A minibinder for a SpoIIAA-like protein from Zunongwangia

The target is a SpoIIAA-like protein from Zunongwangia, possibly a single domain of it: MNLIKFKDFQLKFAPTFMQLEIFHEGHYGVEDYKECLRLKLDVYGDKKIGIVVRRINAEDRYSFDPMLLLSGNKSIEKHANWVVLVSDKFSDKLNLKFVQIFTSLYCLSFADYNEALAFINSGSLPVL

The starting design is a helical minibinder of 70 residues: NPMSLAEMIKAAANSPDDDETAPVIAKLKKVLKGADDETRMAFFEEAVKVRDKAEEKDEEEEKKKKKKKQ

Structure prediction before any mutation:
């Protein structure tokens, strides 16, 4: 996957999904979303894609601005159809439930990254 | 029989059975879609408080896992 690094996160681009990896003590907010959207449009055009969200290390901590879900949900729904979260943390699963509540995205979580990739590559999404 | 917003969010996030949480999520989506901006913001603020407590709990569990690394 091609990789682009930012101050607080990095993006990897796969054929059908974009992978968001947020760094320890990083913050993901509205301005970060705008930059990711610009790159999504450059790489994928108007095609709806999946989003994979993960930590680089299991103990990493980051912050996510939940206002993105309240005010940006229509934009997110226009450009994405599913989210796969890789985490075993309760707080991350809660953030995924916020995505599920405020958007129409299909949401799944896996504790193991390789299991998540195997599921994605099996072709079961976006049906699930 | 009203659950608080915090109880509904925790139930949805912690159930091992997605079939049990799906009705709660569907109810939340319906209520929030029909709600005014003040109600949506109040739900959002409560949800953030629940998330912050969950982060504290995750931090304590991570410290326990790392107790012998040093």
């Amino acid at each position: 996957m091609n990789l682009i690094k930012f101050k607080d996160f990095q993006l990897k681009f796969a054929p059908t999904f974009m992978q968001l990896e947020i760094f320890h003590e990083g913050h993901y907010g509205v301005e970060d979303y705008k930059e990711c959207l610009r790159l999504k449009l450059d790489v994928y055009g108007d095609k709806k894609i999946g989003i994979v969200v993960r930590r680089i290390n299991a103990e990493d901590r980051y912050s996510f601005d939940p206002m993105l879900l309240l005010s940006g949900n229509k934009s997110i729904e226009k450009h994405a159809n599913w989210v796969v979260l890789v985490s075993d943390k309760f707080s991350d699963k809660l953030n995924l439930k916020f995505v599920q509540i405020f958007t129409s995205l299909y949401c799944l979580s896996f504790a193991d990254y390789n299991e998540a990739l195997a599921f994605i590559n099996s072709g079961s999404l976006p049906v699930l | 029989n009203p659950m608080s917003l915090a109880e509904m969010i925790k139930a949805a996030a912690n159930s091992p059975d997605d079939d049990e949480t799906a009705p709660v999520i569907a109810k939340l989506k319906k209520v929030l879609k029909g709600a005014d901006d003040e109600t949506r913001m109040a739900f959002f603020e409560e949800a953030v408080k629940v998330r912050d407590k969950a982060e504290e709990k995750d931090e304590e569990e991570e410290k326990k896992k790392k107790k012998k690394k040093q």

The site spans two stretches of the target. One runs from A58 to S71, through a loop and a strand into a helix. The other, D88 to T103, is mostly helical. Both mix hydrophobic and polar residues. All structures and binding outcomes here are predicted, and none is measured. Each trial changes the best design so far, called the template. The first template is the starting design, which the prediction cannot place on the target with confidence.

The first trial, F44→Y + E55→L in the binder's third helix, outperforms the start in silico by a wide margin. A defined complex now appears. Y44 lies against the target's P66, M67 and L70 and hydrogen-bonds to its D65, while L55 rests on the target's R61 and S91. Tyrosine keeps the aromatic ring and adds a hydroxyl, and leucine offers a nonpolar surface in place of a charge. Either could account for the gain, and both enter the template.

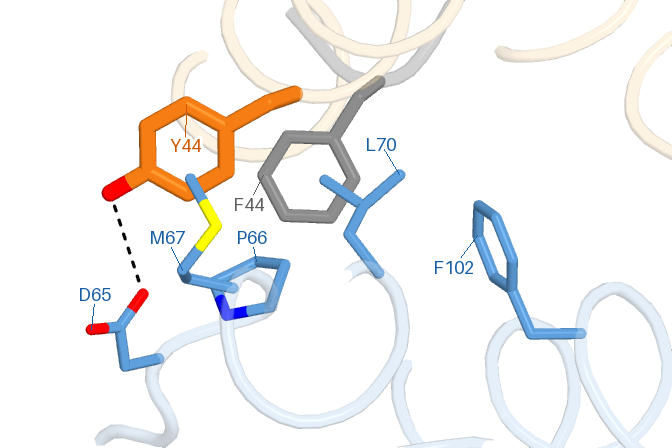
F44→Y with the target's D65, P66, M67, L70 and F102, showing the old side chain in gray, the new in orange and target residues in blue. Throughout, dashed lines are the polar contacts of just the one model drawn; the discussion ignores those that don't recur across predictions.

A54→E + E61→D, also in the third helix, badly underperforms the template in silico. The binder's A54 had sat against the target's F90 and S91, and its E61 against F90. After the changes, the binder can no longer be placed reliably. A carboxylate may fit poorly where a methyl group lay, and aspartate may be too short to reach F90, but the trial cannot separate these effects.

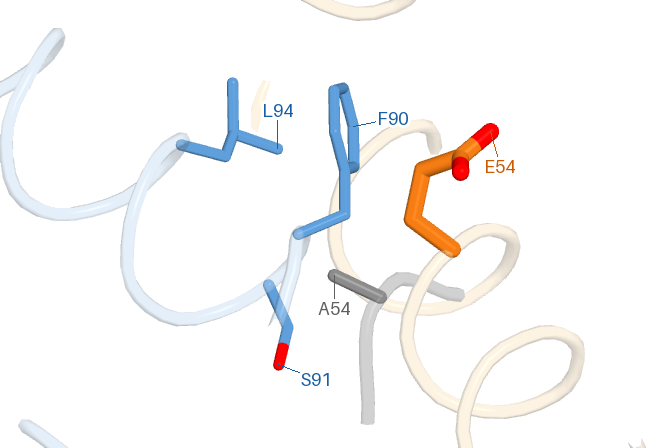
A54→E with the target's F90, S91 and L94.

L28→I, in the second helix, underperforms heavily in silico. Both side chains touch the target's I101, and the loss appears elsewhere, as the binder's F43 parts from the target's L70 and F98. Isoleucine branches closer to the backbone than leucine, which may disturb how the binder's helices fit together and present F43.

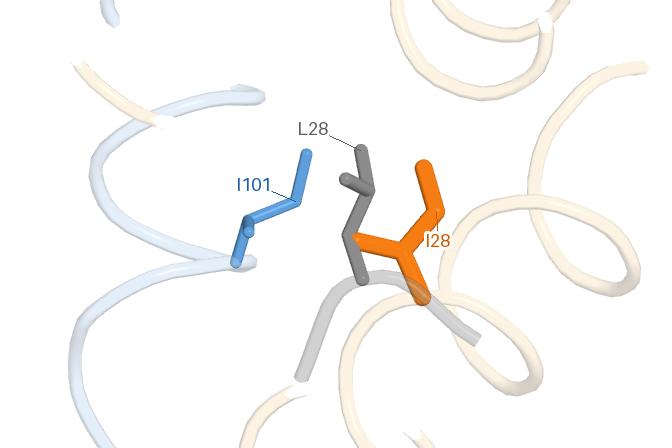
L28→I with the target's I101.

With R51→Q in the third helix, the design outperforms the template in silico. Arginine hydrogen-bonded to the backbone of the target's F64. Glutamine keeps that bond, adds one to the target's N95 and settles against its P66 and F98. A shorter, neutral amide that can both donate and accept hydrogen bonds seems well suited to this partly polar spot. Q51 joins the template.

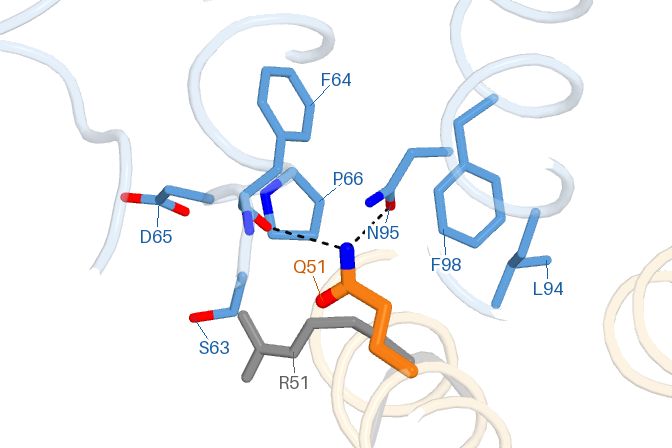
R51→Q with the target's S63, F64, D65, P66, L94, N95 and F98.

A13→L + L55→I, in the first and third helices, greatly underperforms in silico. L13 extends alanine's contact with the target's L94 to K97 and F98, while I55 keeps the target's R61 but trades S91 for S63. The binder's Q51 also moves toward S63, leaving P66 and F98. The target's K97 gains a salt bridge to the binder's D18 and a hydrogen bond to T21, but loses its bond to the A12 backbone. Either change may have nudged the binder out of a better fit.

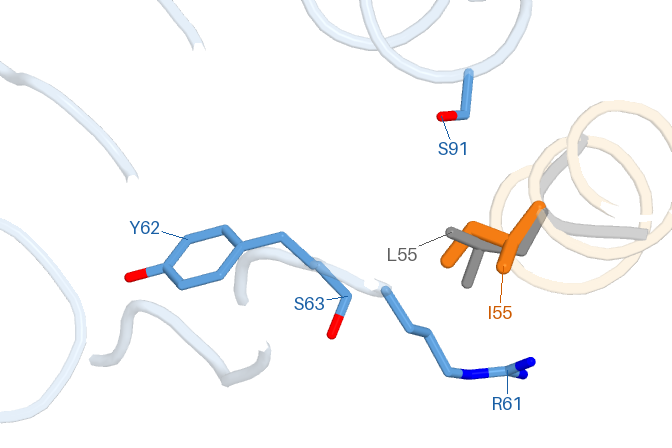
L55→I with the target's R61, Y62, S63 and S91.

The next trial repeats L28→I on the template that now carries Q51, and it again underperforms by far in silico. Position 28 still meets the target's I101, which the binder's F43 now touches too. However, the binder's F43 and Y44 both leave the target's L70, and Q51 leaves P66. The recurring loss at L70 suggests that leucine's shape helps hold the third helix in position.

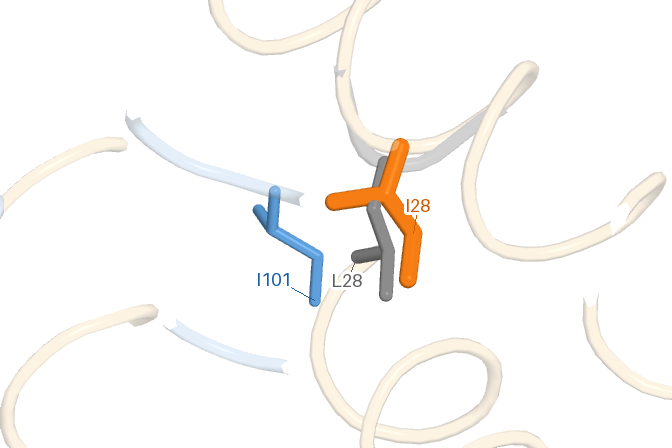
L28→I in the Q51 template, with the target's I101.

L32→R + Q51→L, in the second and third helices, sharply underperforms in silico. R32 still meets the target's F102, but brings a charge to a hydrophobic contact. L51 lies against the target's P66, L94 and F98, yet cannot form glutamine's hydrogen bonds to F64 and N95. The binder's I9 gains the target's F98, while I25, K29 and R40 lose contacts with K97, the T103 backbone and L70, respectively. The new charge and the missing hydrogen bonds are both plausible causes.

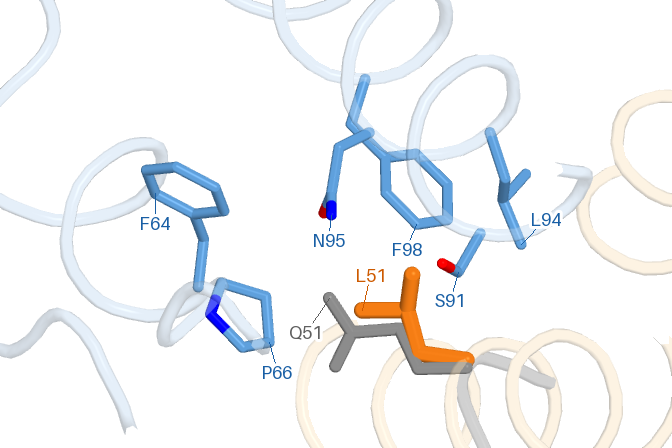
Q51→L with the target's F64, P66, S91, L94, N95 and F98.

D52→E, in the third helix, performs about level with the template in silico. Aspartate only grazes the target's R61, whereas the longer glutamate forms a salt bridge with it. An ion pair at the edge of an interface often earns little, because both partners give up water and mobility, and that may apply here. The template keeps D52.

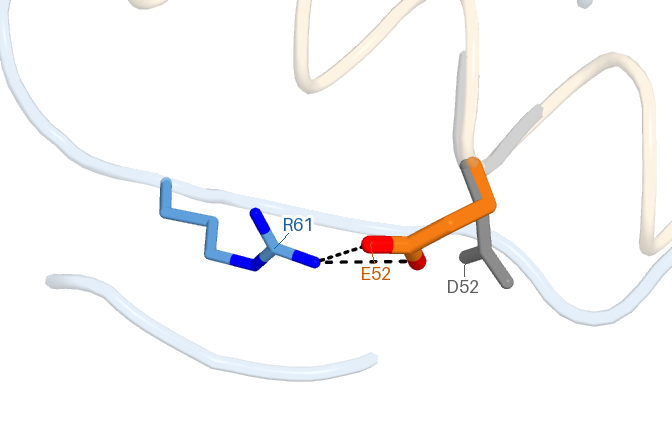
D52→E with the target's R61.

F43→M, in the same helix, underperforms in silico. Phenylalanine spans the target's L70, F98 and F102, but methionine retains only F102. The target's K97 also changes partners, leaving the binder's I25 and the backbones of A12 and S15 for D18 and T21. A broad, rigid ring probably ties this hydrophobic patch together better than a slender, flexible chain.

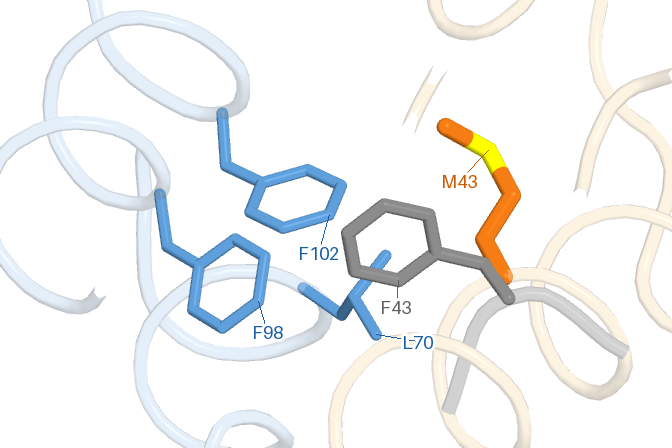
F43→M with the target's L70, F98 and F102.

In silico, A13→F + K66→N underperforms severely. In the first helix, F13 reaches beyond the target's L94 to K97, F98 and I101. Near the end of the third, the binder's K66 had a salt bridge with the target's E59, and asparagine finds no lasting partner. The binder's K29 also loses its hydrogen bond to the target's T103 backbone. Both enlargements of A13 have accompanied large setbacks, which hints at limited room, although neither is tested alone.

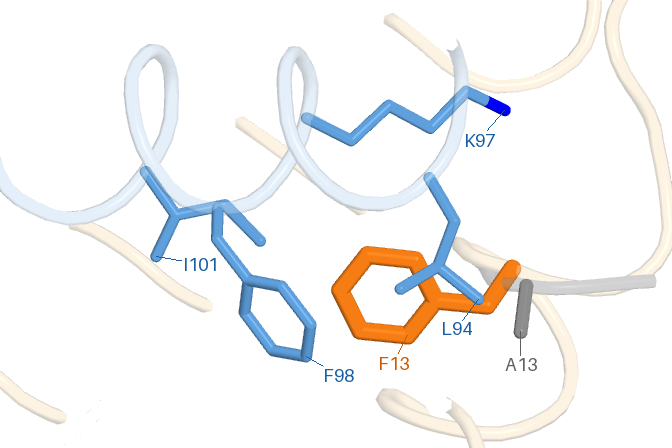
A13→F with the target's L94, K97, F98 and I101.

A12→L, in the first helix, outperforms the template in silico. Alanine's contact was a backbone hydrogen bond to the target's K97. Leucine gives this up and lays its side chain against the target's F98, while the binder's T21 comes to rest on K97. Covering more of the aromatic ring seems worth more than the lost bond. L12 is carried forward.

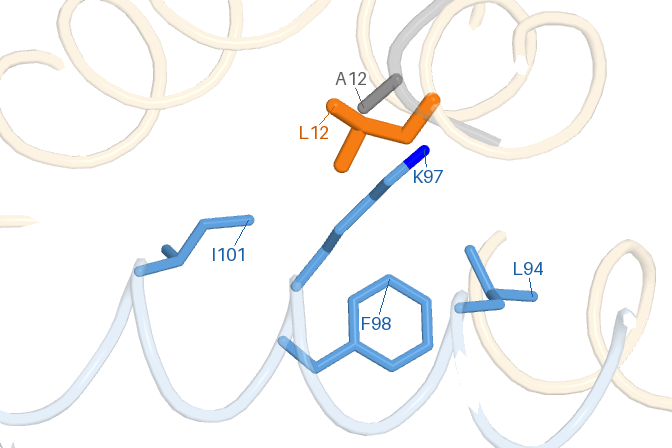
A12→L with the target's L94, K97, F98 and I101.

R40→M + A47→M, both in the third helix, underperforms the new template in silico. M40 stays against the target's L70 but lacks arginine's hydrogen bond to that residue's backbone. M47 adds the target's L70 and F102 to alanine's contacts with P66 and F98. The binder's V50 gains F98, while F43 loses both L70 and F98. Methionine at 47 may be competing for the surface that F43 covered, though the lost hydrogen bond could matter as well.

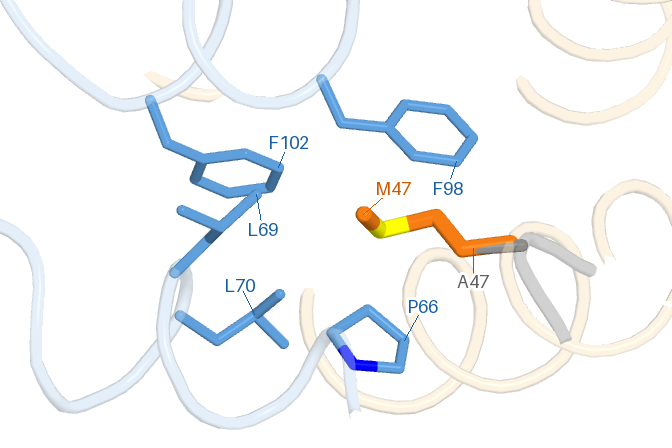
A47→M with the target's P66, L69, L70, F98 and F102.

K29→W, in the second helix, roughly matches the template in silico. Lysine lies along the target's I101, whereas the indole hardly brushes it, and far away the binder's E62 picks up the target's A58. A large hydrophobic group probably brings little unless it is buried. K29 stays.

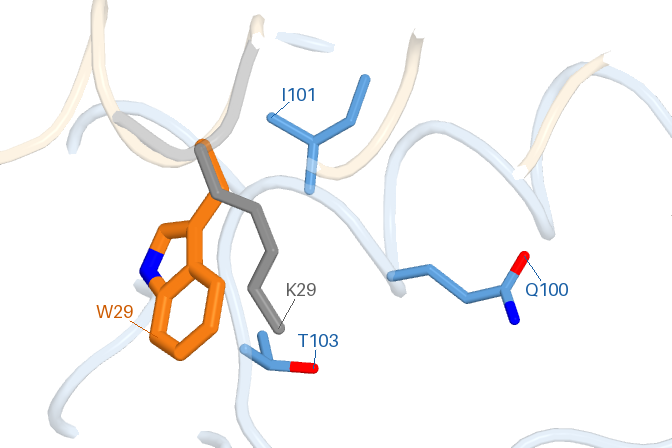
K29→W with the target's Q100, I101 and T103.

E62→G, late in the third helix, also makes little difference in silico. The binder's glutamate forms a salt bridge with the target's K89 but sits against the like-charged E59 of the target. Glycine removes both interactions and leaves only a faint contact with E59. The attraction and repulsion may have roughly cancelled, and the template is unchanged.

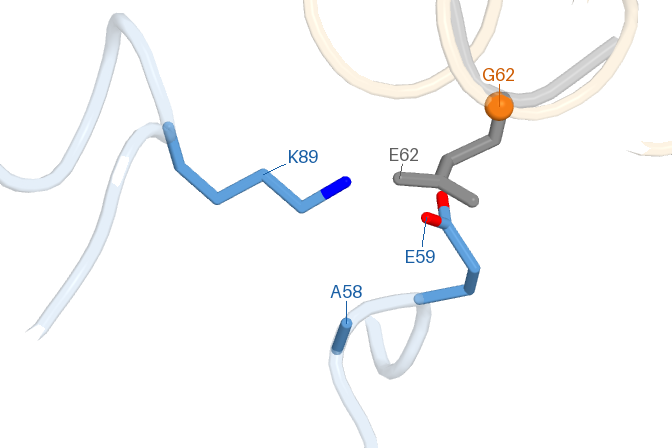
E62→G with the target's A58, E59 and K89.

R40→L + A47→W underperforms by a large margin in silico. L40 loses arginine's hydrogen bond to the target's L70 backbone and only skims L70 and F102. W47 keeps the target's P66 and F98 and reaches L69, but the binder's L12 comes off F98, and Q51 off both P66 and F98. The indole may wedge the surfaces apart. As with the methionine pair, the cost of enlarging A47 cannot be told from that of losing R40.

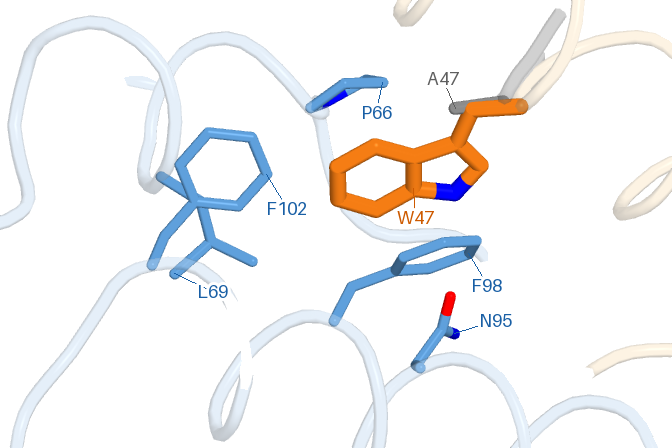
A47→W with the target's P66, L69, N95, F98 and F102.

K49→I, in the third helix, comes out about even with the template in silico. Neither side chain keeps up any contact with the target, which likely explains the indifference. The lysine is retained.

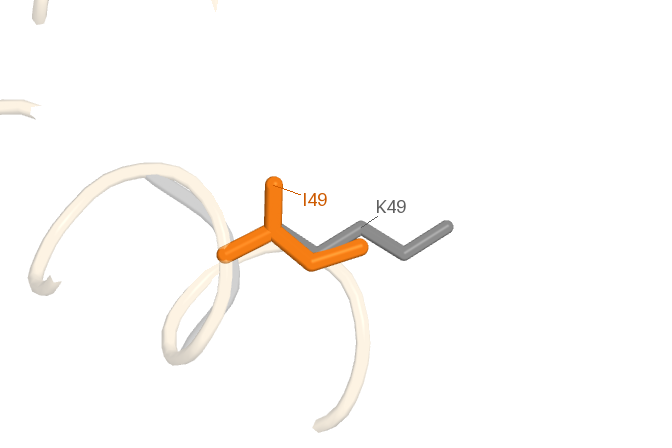
K49→I, with no target residue near enough to be drawn.

The best design overall carries A12→L + F44→Y + R51→Q + E55→L. It far outperforms the start in silico, and its interface is predicted with confidence.

Its sequence is: NPMSLAEMIKALANSPDDDETAPVIAKLKKVLKGADDETRMAFYEEAVKVQDKALEKDEEEEKKKKKKKQ

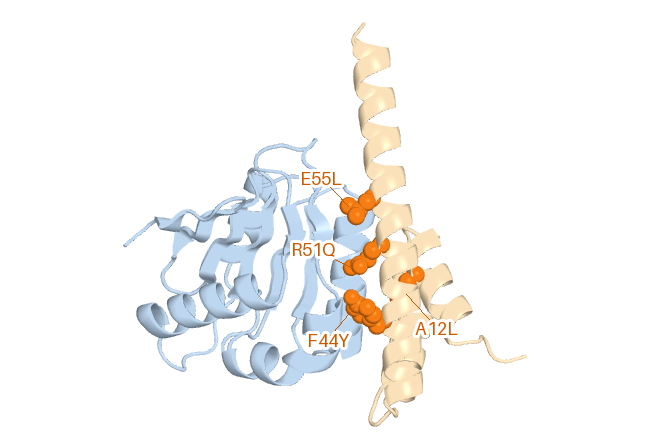
The final complex, with the target in pale blue, the binder in pale orange and the side chains that differ from the start as orange spheres.

The predictions favor a binder that covers the target's hydrophobic surface from P66 and L70 across to L94, F98, I101 and F102. The binder's third helix supplies most of this cover, with an aromatic ring at 43 bridging L70, F98 and F102, and Y44 over P66, M67 and L70. The other helices complete it, with leucine at 12 on F98, leucine at 28 on I101, and I9, I25 and L32 alongside. Y44 and L55, which meets the target's R61 and S91, are supported only as a pair, and the tyrosine's early hydrogen bond to D65 is not among the final contacts.

Beside this patch, the predictions favor well-placed polar groups, most clearly a neutral amide at binder position 51 that bonds to the target's F64 backbone and N95. In the final model, the binder's R40 also bonds to the target's L70 backbone and its D58 to F90 and S91, while the binder's E59 pairs with the target's R61.

The clearest changes to avoid are isoleucine at 28 and methionine at 43. On the weaker evidence of paired changes, the predictions also favor keeping alanine at 13, 47 and 54, arginine at 40 and an uncharged hydrophobic residue at 32. The changes tried at 29, 49, 52 and 62 have little computed effect. Across the trials, added contacts alone do not improve predicted binding, and the target appears to reward side chains that fit without displacing their neighbors.